# A nanobody against a helix-turn-helix protein

The target was a helix-turn-helix domain-containing protein from an uncultured Dubosiella species, and the sequence used may represent a single domain. Its site combined a largely helical surface near the N-terminus with a loop near the C-terminus. All structures and binding effects described here were predicted by computation, and none was measured.

Target sequence: MYVNLRYELMVKGVSQKLLAQKIGMGSTTISEKMNGKQDFKLKECLEIKKILKTDLTVDELFAWKDVENEILS

Starting nanobody: QVQLQESGGGLVQPGGSLRLSCAASGFTSSIFLMRWYRQAPGEEREFVAFIFLDDGYTNYADSVKGRFTISRDNGKNTLYLQMNSLKPEDTAVYFCVALTSPTGQSWGQGTQVTVSS

This is the structural model for those sequences.
């Protein structure tokens, strides 16, 4: 799961719906990508990083983490 | 800081149902992910279910899929675990966990669930 991306969206006050609007993506498509049913394209990752104005690298922002284990670092 | 309090545990017969609650207090606006874990005596803690609070995305351990449902109350900072078709192997202390950052988490003190004939 994209734990860092979801956290950055929360702290920046950006909903998935608003993010989809800003990058020209459908609401079903953003949901599927956020949940790993589809992959983000690199161009999309770069645009999202730009929108969020985050200091995280693309690798950090889009790190896929296992949320089922209690130790997630 | 966030504080969590579980409730709703108890003794139930096999095949029965229970609903656990987890009340969050403190700086609850920082919570973005909530989870249920369980621990039986002498065993390691086992993942049960999670929910992301932004979109409501959920997942479950294979051992509870189709029997347990995680949910939340929109009007309050309360997490639920509906447990149906309970089995003796579901006997454990159930813990609520909240993530307030990718590395910061808070645990409740747990509620006992006992499934016995």
């Amino acid at each position: 799961m994209y734990v860092n991306l979801r956290y950055e969206l929360m702290v920046k006050g950006v909903s998935q719906k608003l993010l989809a609007q800003k990058i020209g993506m459908g609401s079903t498509t953003i949901s599927e990508k956020m949940n790993g049913k589809q992959d983000f394209k690199l161009k999309e990752c770069l645009e999202i990083k730009k929108i969020l104005k985050t200091d995280l690298t693309v690798d950090e922002l889009f790190a896929w983490k296992d949320v089922e284990n209690e130790i997630l670092s | 800081q966030v504080q969590l309090q579980e409730s709703g545990g108890g003794l139930v017969q096999p095949g029965g149902s229970l609903r656990l609650s987890c009340a969050a207090s403190g700086f609850t606006s920082s919570i973005f992910l909530m989870r249920w874990y369980r621990q039986a005596p002498g065993e390691e803690r086992e993942f049960v279910a999670f929910i992301f609070l932004d979109d409501g995305y959920t997942n479950y351990a294979d051992s509870v899929k189709g029997r347990f449902t995680i949910s939340r109350d929109n009007g309050k900072n309360t997490l639920y675990l509906q447990m149906n078709s309970l089995k003796p192997e579901d006997t454990a202390v159930y813990f609520c966990v909240a993530l307030t950052s990718p590395t910061g988490q808070s645990w409740g003190q747990g509620t006992q669930v006992t499934v016995s004939s």

Residues were numbered sequentially along each chain, without an antibody numbering scheme. In the starting model, the binder's CDR1 and CDR3 loops covered target V3, Y7 and M10, while CDR2 met target M1, R6, Q16 and N35. Framework residues joined CDR1 and CDR2 against the target's loop around V67 and E68. A script chose the replacements, and each round began from the current lead, the best design up to that point.

## Around target V67 and R6

The first round made F50M in CDR2, which was disfavored by the calculation. The phenylalanine had rested against target V67. Methionine kept that contact and also reached target M1, but binder L33 and R35 lost their hold on V67, and binder D62 came close to the like charge of target E68. The rigid ring may have helped to seat the target's loop.

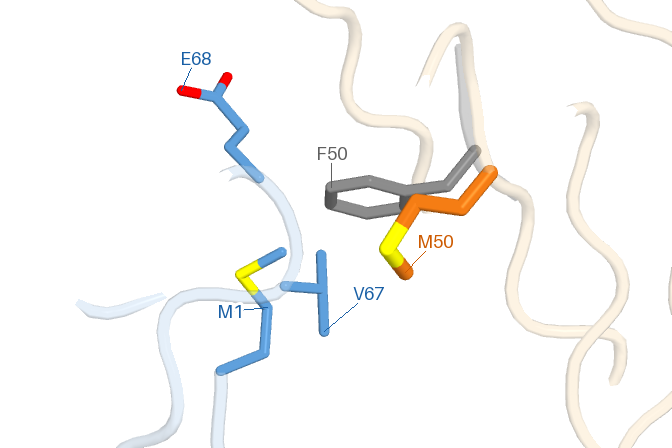
F50M beside target M1, V67 and E68, with the old side chain in gray, the new one in orange and target residues in blue. Each close-up shows one of several predicted models, with close polar atoms joined by dashes; the text goes by what most predictions agree on, which may be fewer bonds.

R35Q in CDR1 and D54S in CDR2 came next, and the pair was disfavored. Glutamine only grazed target V67, whose backbone had accepted a hydrogen bond from the arginine. Serine gave up the aspartate's salt bridge to target R6 and hydrogen bond to Q16. New framework packing on target I71 apparently did not compensate, and the starting design remained the lead.

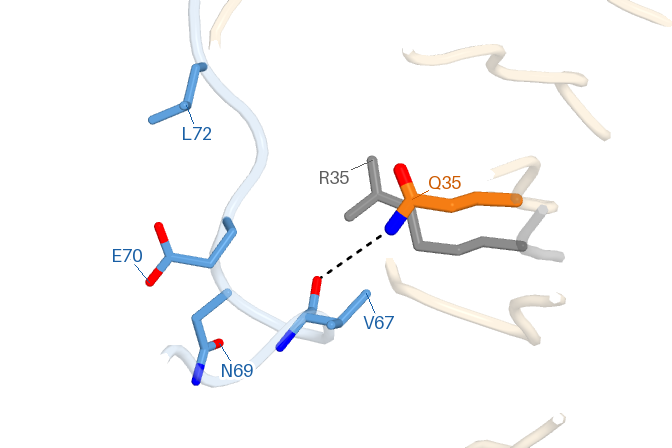
R35Q with target V67, N69, E70 and L72.

## The helix carrying target Y7

F32L in CDR1, together with G104R in CDR3, was favored by the calculation, and both were carried forward. Phenylalanine had covered target V3, Y7 and M10, whereas leucine lay against R6, Y7 and M10. Binder S30 and S101 gained backbone hydrogen bonds to target Y7, although some contacts lapsed, including the bond from binder D54 to target Q16. Position 104 made no lasting contact before or after, which pointed toward leucine without isolating its effect.

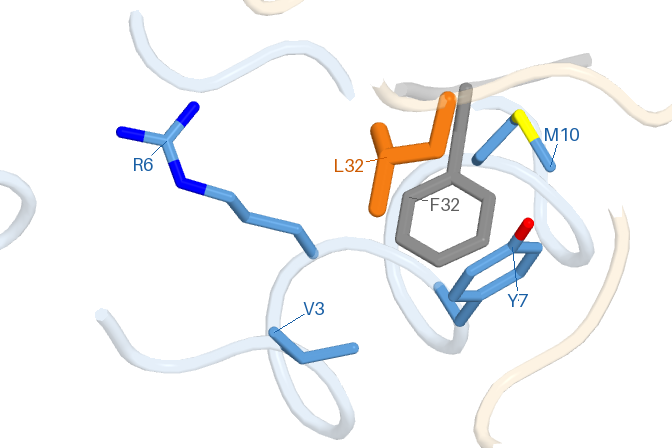
F32L among target V3, R6, Y7 and M10.

The CDR3 replacements L99R and T103R were strongly disfavored. Leucine had packed against target Y7 and made a backbone hydrogen bond to it. R99 instead met target V3 and paired with E70, while position 103 lost its faint contact with the target's end. Binder S30 and S101 also lost their bonds to Y7, suggesting that new salt bridges were a poor exchange for holding the tyrosine.

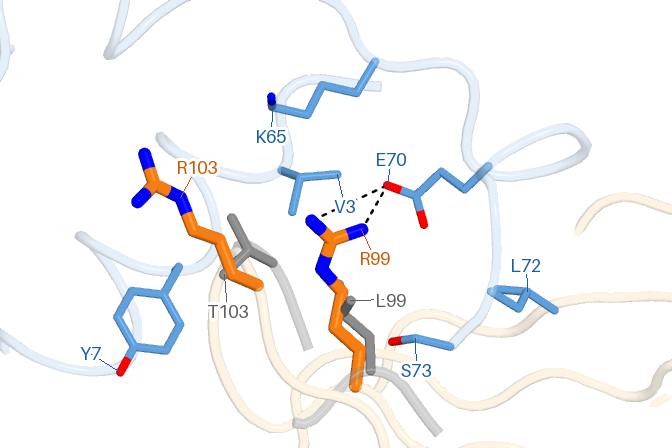
L99R and T103R with target V3, Y7, K65, E70, L72 and S73.

## Packing at target V67 and Y7

When L33D was made in CDR1, the calculation disfavored it heavily. Leucine had supplied a nonpolar partner for target V67, and the variant could not be placed reliably on the target. A likely reason was the cost of removing water from a carboxylate beside a valine.

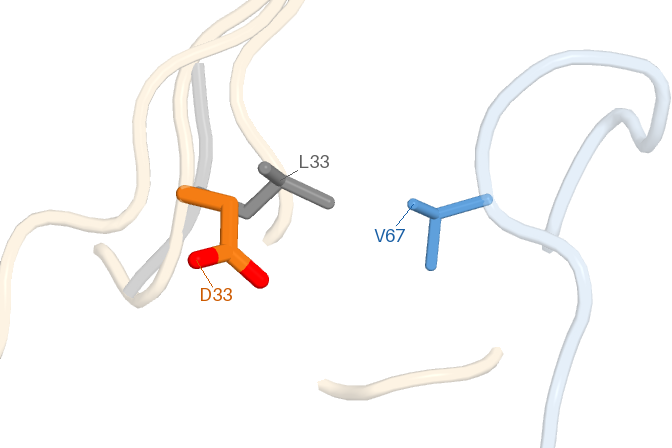
L33D, overlaid on the current lead's pose, beside target V67.

L32E, at the neighboring position, was also strongly disfavored. Leucine had fitted against target R6, Y7 and M10, but no dependable binding arrangement emerged with glutamate. Despite the arginine's positive charge, this patch seemed to call for a hydrocarbon side chain.

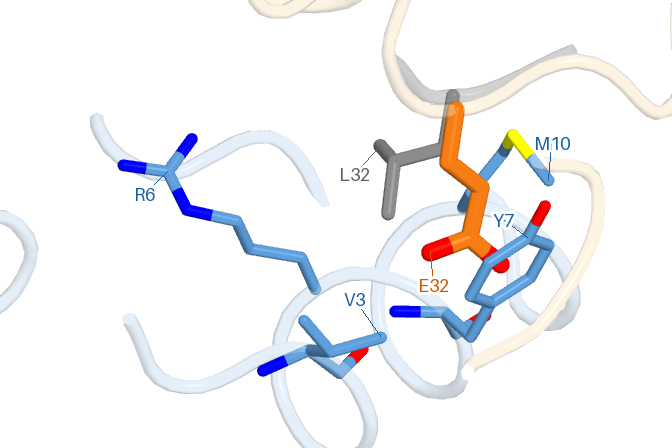
L32E, superimposed on the current lead's pose, with target V3, R6, Y7 and M10.

The next round returned to CDR2 with F50R, which was disfavored by a wide margin. In the current lead, the ring lay against target V67 and E68, while the variant's placement was uncertain. Arginine might in principle pair with E68, but this result and the earlier methionine both suggested that a flat, nonpolar ring suited the position better.

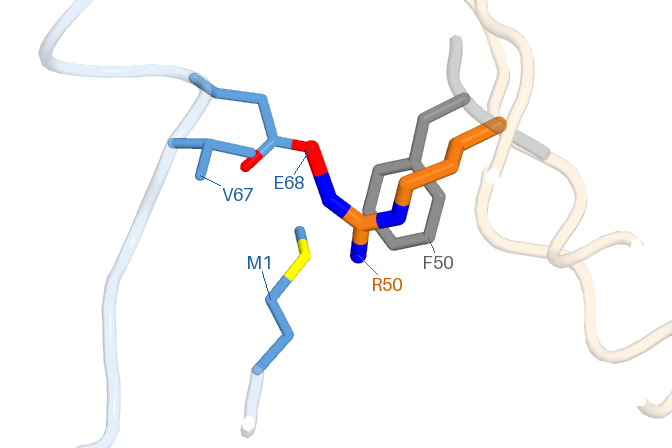
F50R near target M1, V67 and E68.

P102V in CDR3 was disfavored. Proline had leaned on target Y7, whereas valine only brushed V3, N4, K65 and L72. The backbone hydrogen bonds from binder S30 and S101 to Y7 disappeared too. Because proline restricts the backbone, it may have held CDR3 in a shape that fitted the tyrosine.

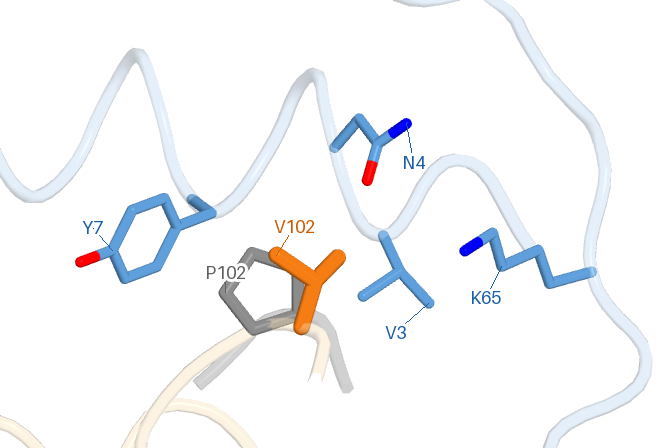
P102V with target V3, N4, Y7 and K65.

With L32D in CDR1, the design was strongly disfavored. Leucine's packing against target R6, Y7 and M10 gave way to a complex too uncertain to interpret. Since the shorter acid fared as glutamate had, charge was a more plausible obstacle than length.

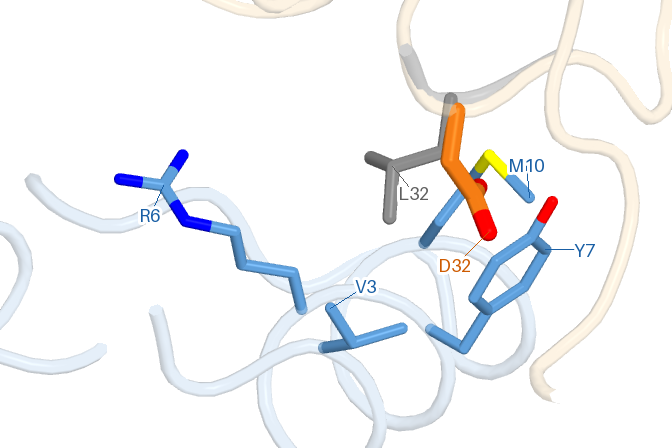
L32D, laid over the current lead's pose, among target V3, R6, Y7 and M10.

## CDR2 at target M1, R6 and Q16

F52L in CDR2 was combined with S101T in CDR3, and the calculation strongly disfavored the result. F52 had covered target M1 and R6, and S101 had made a backbone hydrogen bond to target Y7. The variant yielded no trustworthy model of the complex. Either loss of the ring or added branching beside Y7 could have been responsible.

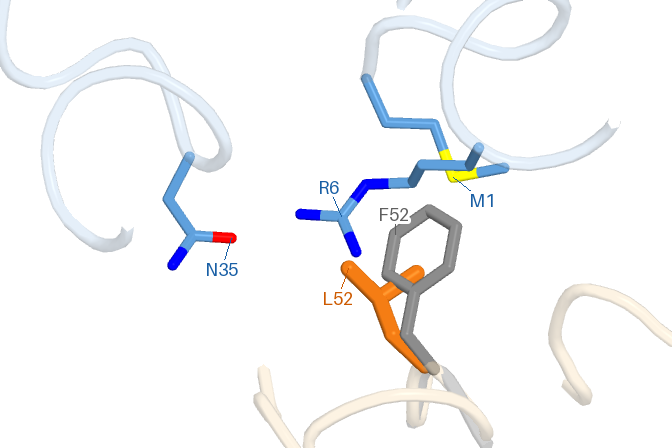
F52L beside target M1, R6 and N35.

The adjacent CDR2 replacements D54Q and D55Q were heavily disfavored. Both aspartates had formed salt bridges with target R6, and D55 had also packed against and hydrogen-bonded to target Q16. The glutamine variant found no convincing position on the target. Its side chains were longer and neutral, so lost charge pairing was a reasonable explanation, though neither replacement was isolated.

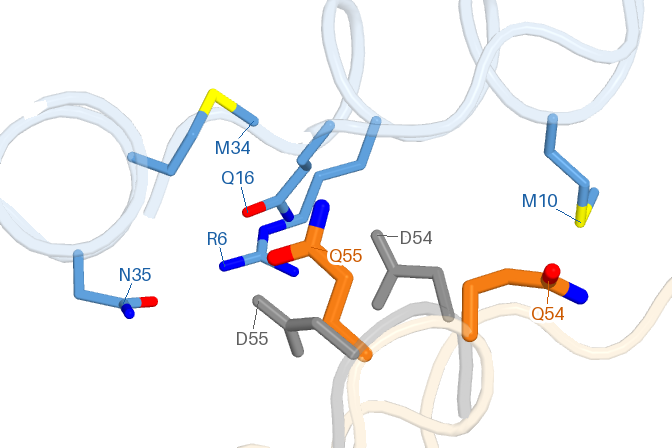
D54Q and D55Q, overlaid on the current lead's pose, with target R6, M10, Q16, M34 and N35.

## The two ends of the target chain

Q105N in CDR3 was favored by the calculation and entered the current lead. Glutamine had touched target L72 and hydrogen-bonded to its backbone, while the shorter asparagine scarcely reached I71. Elsewhere, binder R35 exchanged a hydrogen bond to the backbone of target E70 for a salt bridge with that residue, and settled against I71. Binder Y37 gained a bond to the backbone of target V67, and binder L99 left target L72. The shorter side chain may have let the target's tail settle more favorably.

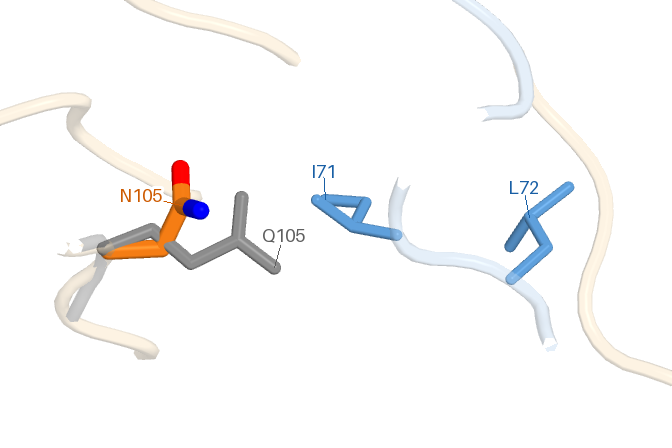
Q105N next to target I71 and L72.

F52E in CDR2 was sharply disfavored. The phenylalanine had lain against target M1 and R6, and with glutamate the binder's placement became unreliable. Another acid near R6 was apparently no substitute for a broad aromatic surface, a reading consistent with the earlier round containing F52L.

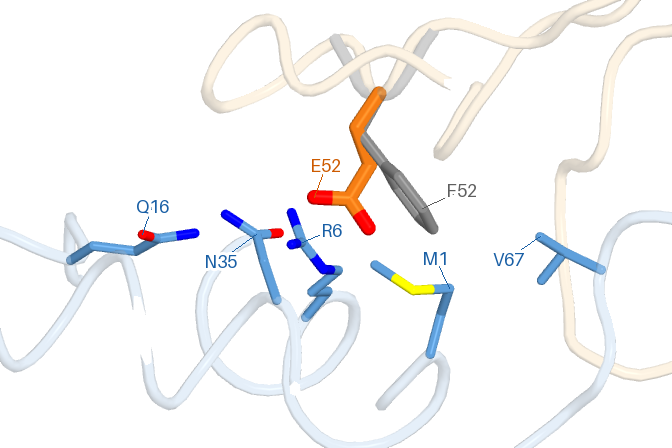
F52E, superimposed on the current lead's pose, with target M1, R6, Q16, N35 and V67.

A round pairing N59G in CDR2 with N105A in CDR3 was strongly disfavored. Glycine removed a hydrogen bond to target E68, and alanine rested on target L72 instead of skimming I71. Binder R35 lost its salt bridge to target E70 and its packing on I71, and binder Y37 shifted a hydrogen bond from the backbone of V67 to that of E70. The arrangement gained with Q105N was thus largely undone, though either replacement could have contributed.

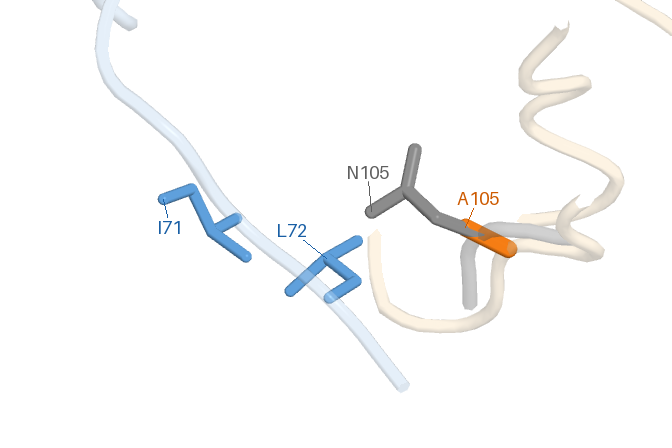
N105A beside target I71 and L72.

## The margins of the helical surface

F52W in CDR2 and P102Y in CDR3 were disfavored as a pair. Tryptophan kept target M1 and R6 and added V3 and V67. Tyrosine kept target Y7, reached N4 and L56, and hydrogen-bonded to E8. These broader contacts did not explain the outcome.

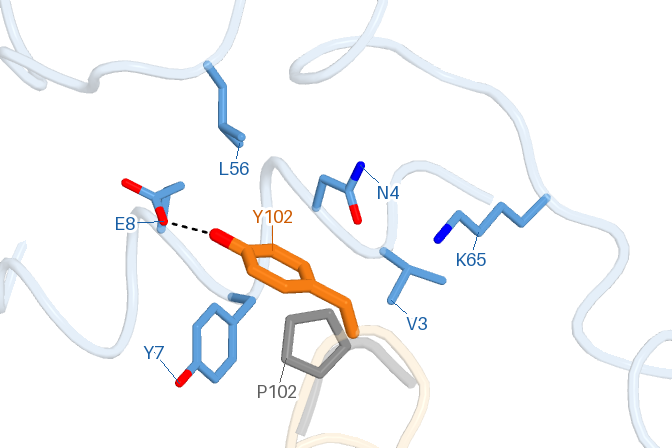
P102Y among target V3, N4, Y7, E8, L56 and K65.

D55N was tried alone in CDR2, and the calculation disfavored it. Asparagine preserved the contacts with target Q16 and added a hydrogen bond to target N35, but the salt bridge to R6 became a hydrogen bond. Binder Y57 also gained contact with target K37. As aspartate and asparagine are nearly the same shape, the comparison suggested that the negative charge itself mattered.

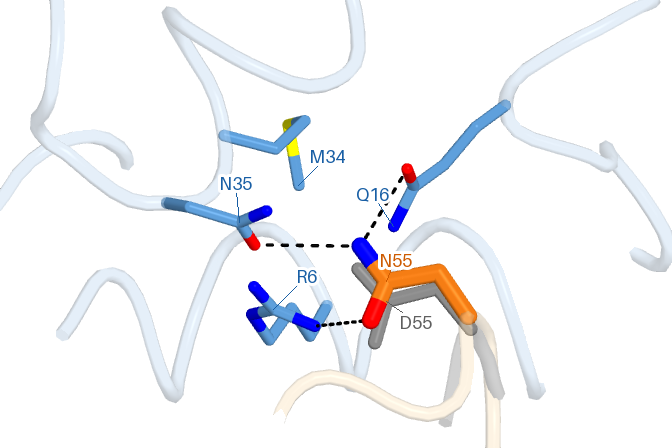
D55N with target R6, Q16, M34 and N35.

## CDR1 between loop and helix

The replacement R35L was disfavored. Arginine had hydrogen-bonded to the backbone of target V67, paired with E70 and packed against I71. Leucine retained only the I71 contact, and binder Y37 also lost its bond to V67. In keeping with the round containing R35Q, the position seemed to benefit from arginine's reach and charge.

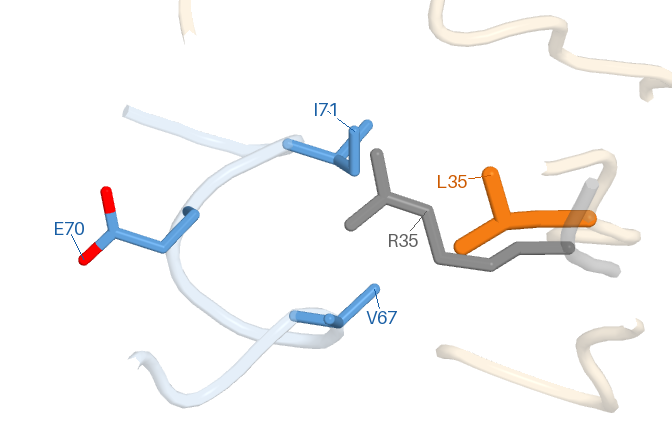
R35L beside target V67, E70 and I71.

L32F restored the starting residue and was disfavored by the calculation. Where leucine now touched target R6 and Y7, phenylalanine returned to V3, Y7 and M10. Binder D54 stopped packing against R6, and binder R35 lost its salt bridge to target E70 and its packing on I71. With R104 unchanged, this round isolated a preference for leucine, perhaps because the larger ring shifted the binder's seating.

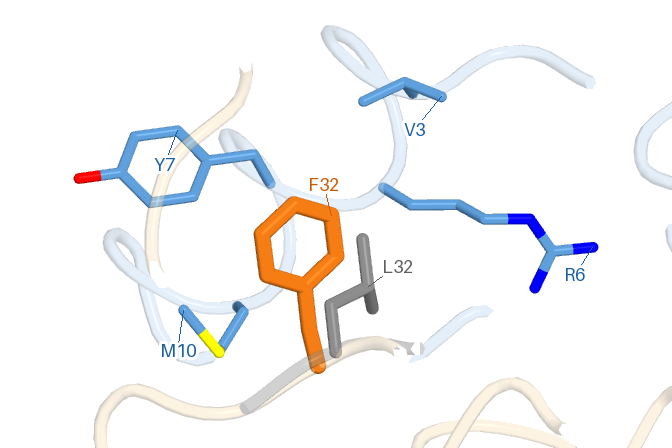
L32F among target V3, R6, Y7 and M10.

## The interface as a whole

The best design carried F32L, G104R and Q105N. It was strongly favored over the start by the calculation, and its interface was predicted with confidence.

Final nanobody: QVQLQESGGGLVQPGGSLRLSCAASGFTSSILLMRWYRQAPGEEREFVAFIFLDDGYTNYADSVKGRFTISRDNGKNTLYLQMNSLKPEDTAVYFCVALTSPTRNSWGQGTQVTVSS

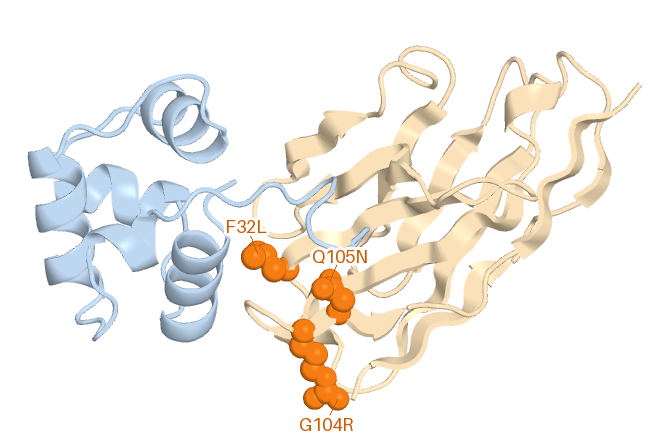
The final complex, with the target in pale blue, the binder in pale orange and side chains that differ from the start as orange spheres.

On the helical surface, the predictions favored enclosing target Y7 with binder L32, L99 and P102, supported by backbone hydrogen bonds from S30, L99 and S101. At target R6, they favored the ring of binder F52 beside the acidic D54 and D55, which also bonded to target Q16.

Along the target's C-terminal loop, the predictions favored nonpolar binder L33 and F50 against V67, and binder R35 spanning V67, E70 and I71. Binder Y37 and N59 added hydrogen bonds. Asparagine was preferred to glutamine at binder position 105 despite making less contact, while R104 had no demonstrated role.

The clearest thing to avoid was charge at binder packing positions 32, 33, 50 and 52, even with an opposite charge nearby on the target. Neutralizing binder R35 or D55, or enlarging positions 52 and 102 together, also weakened predicted binding.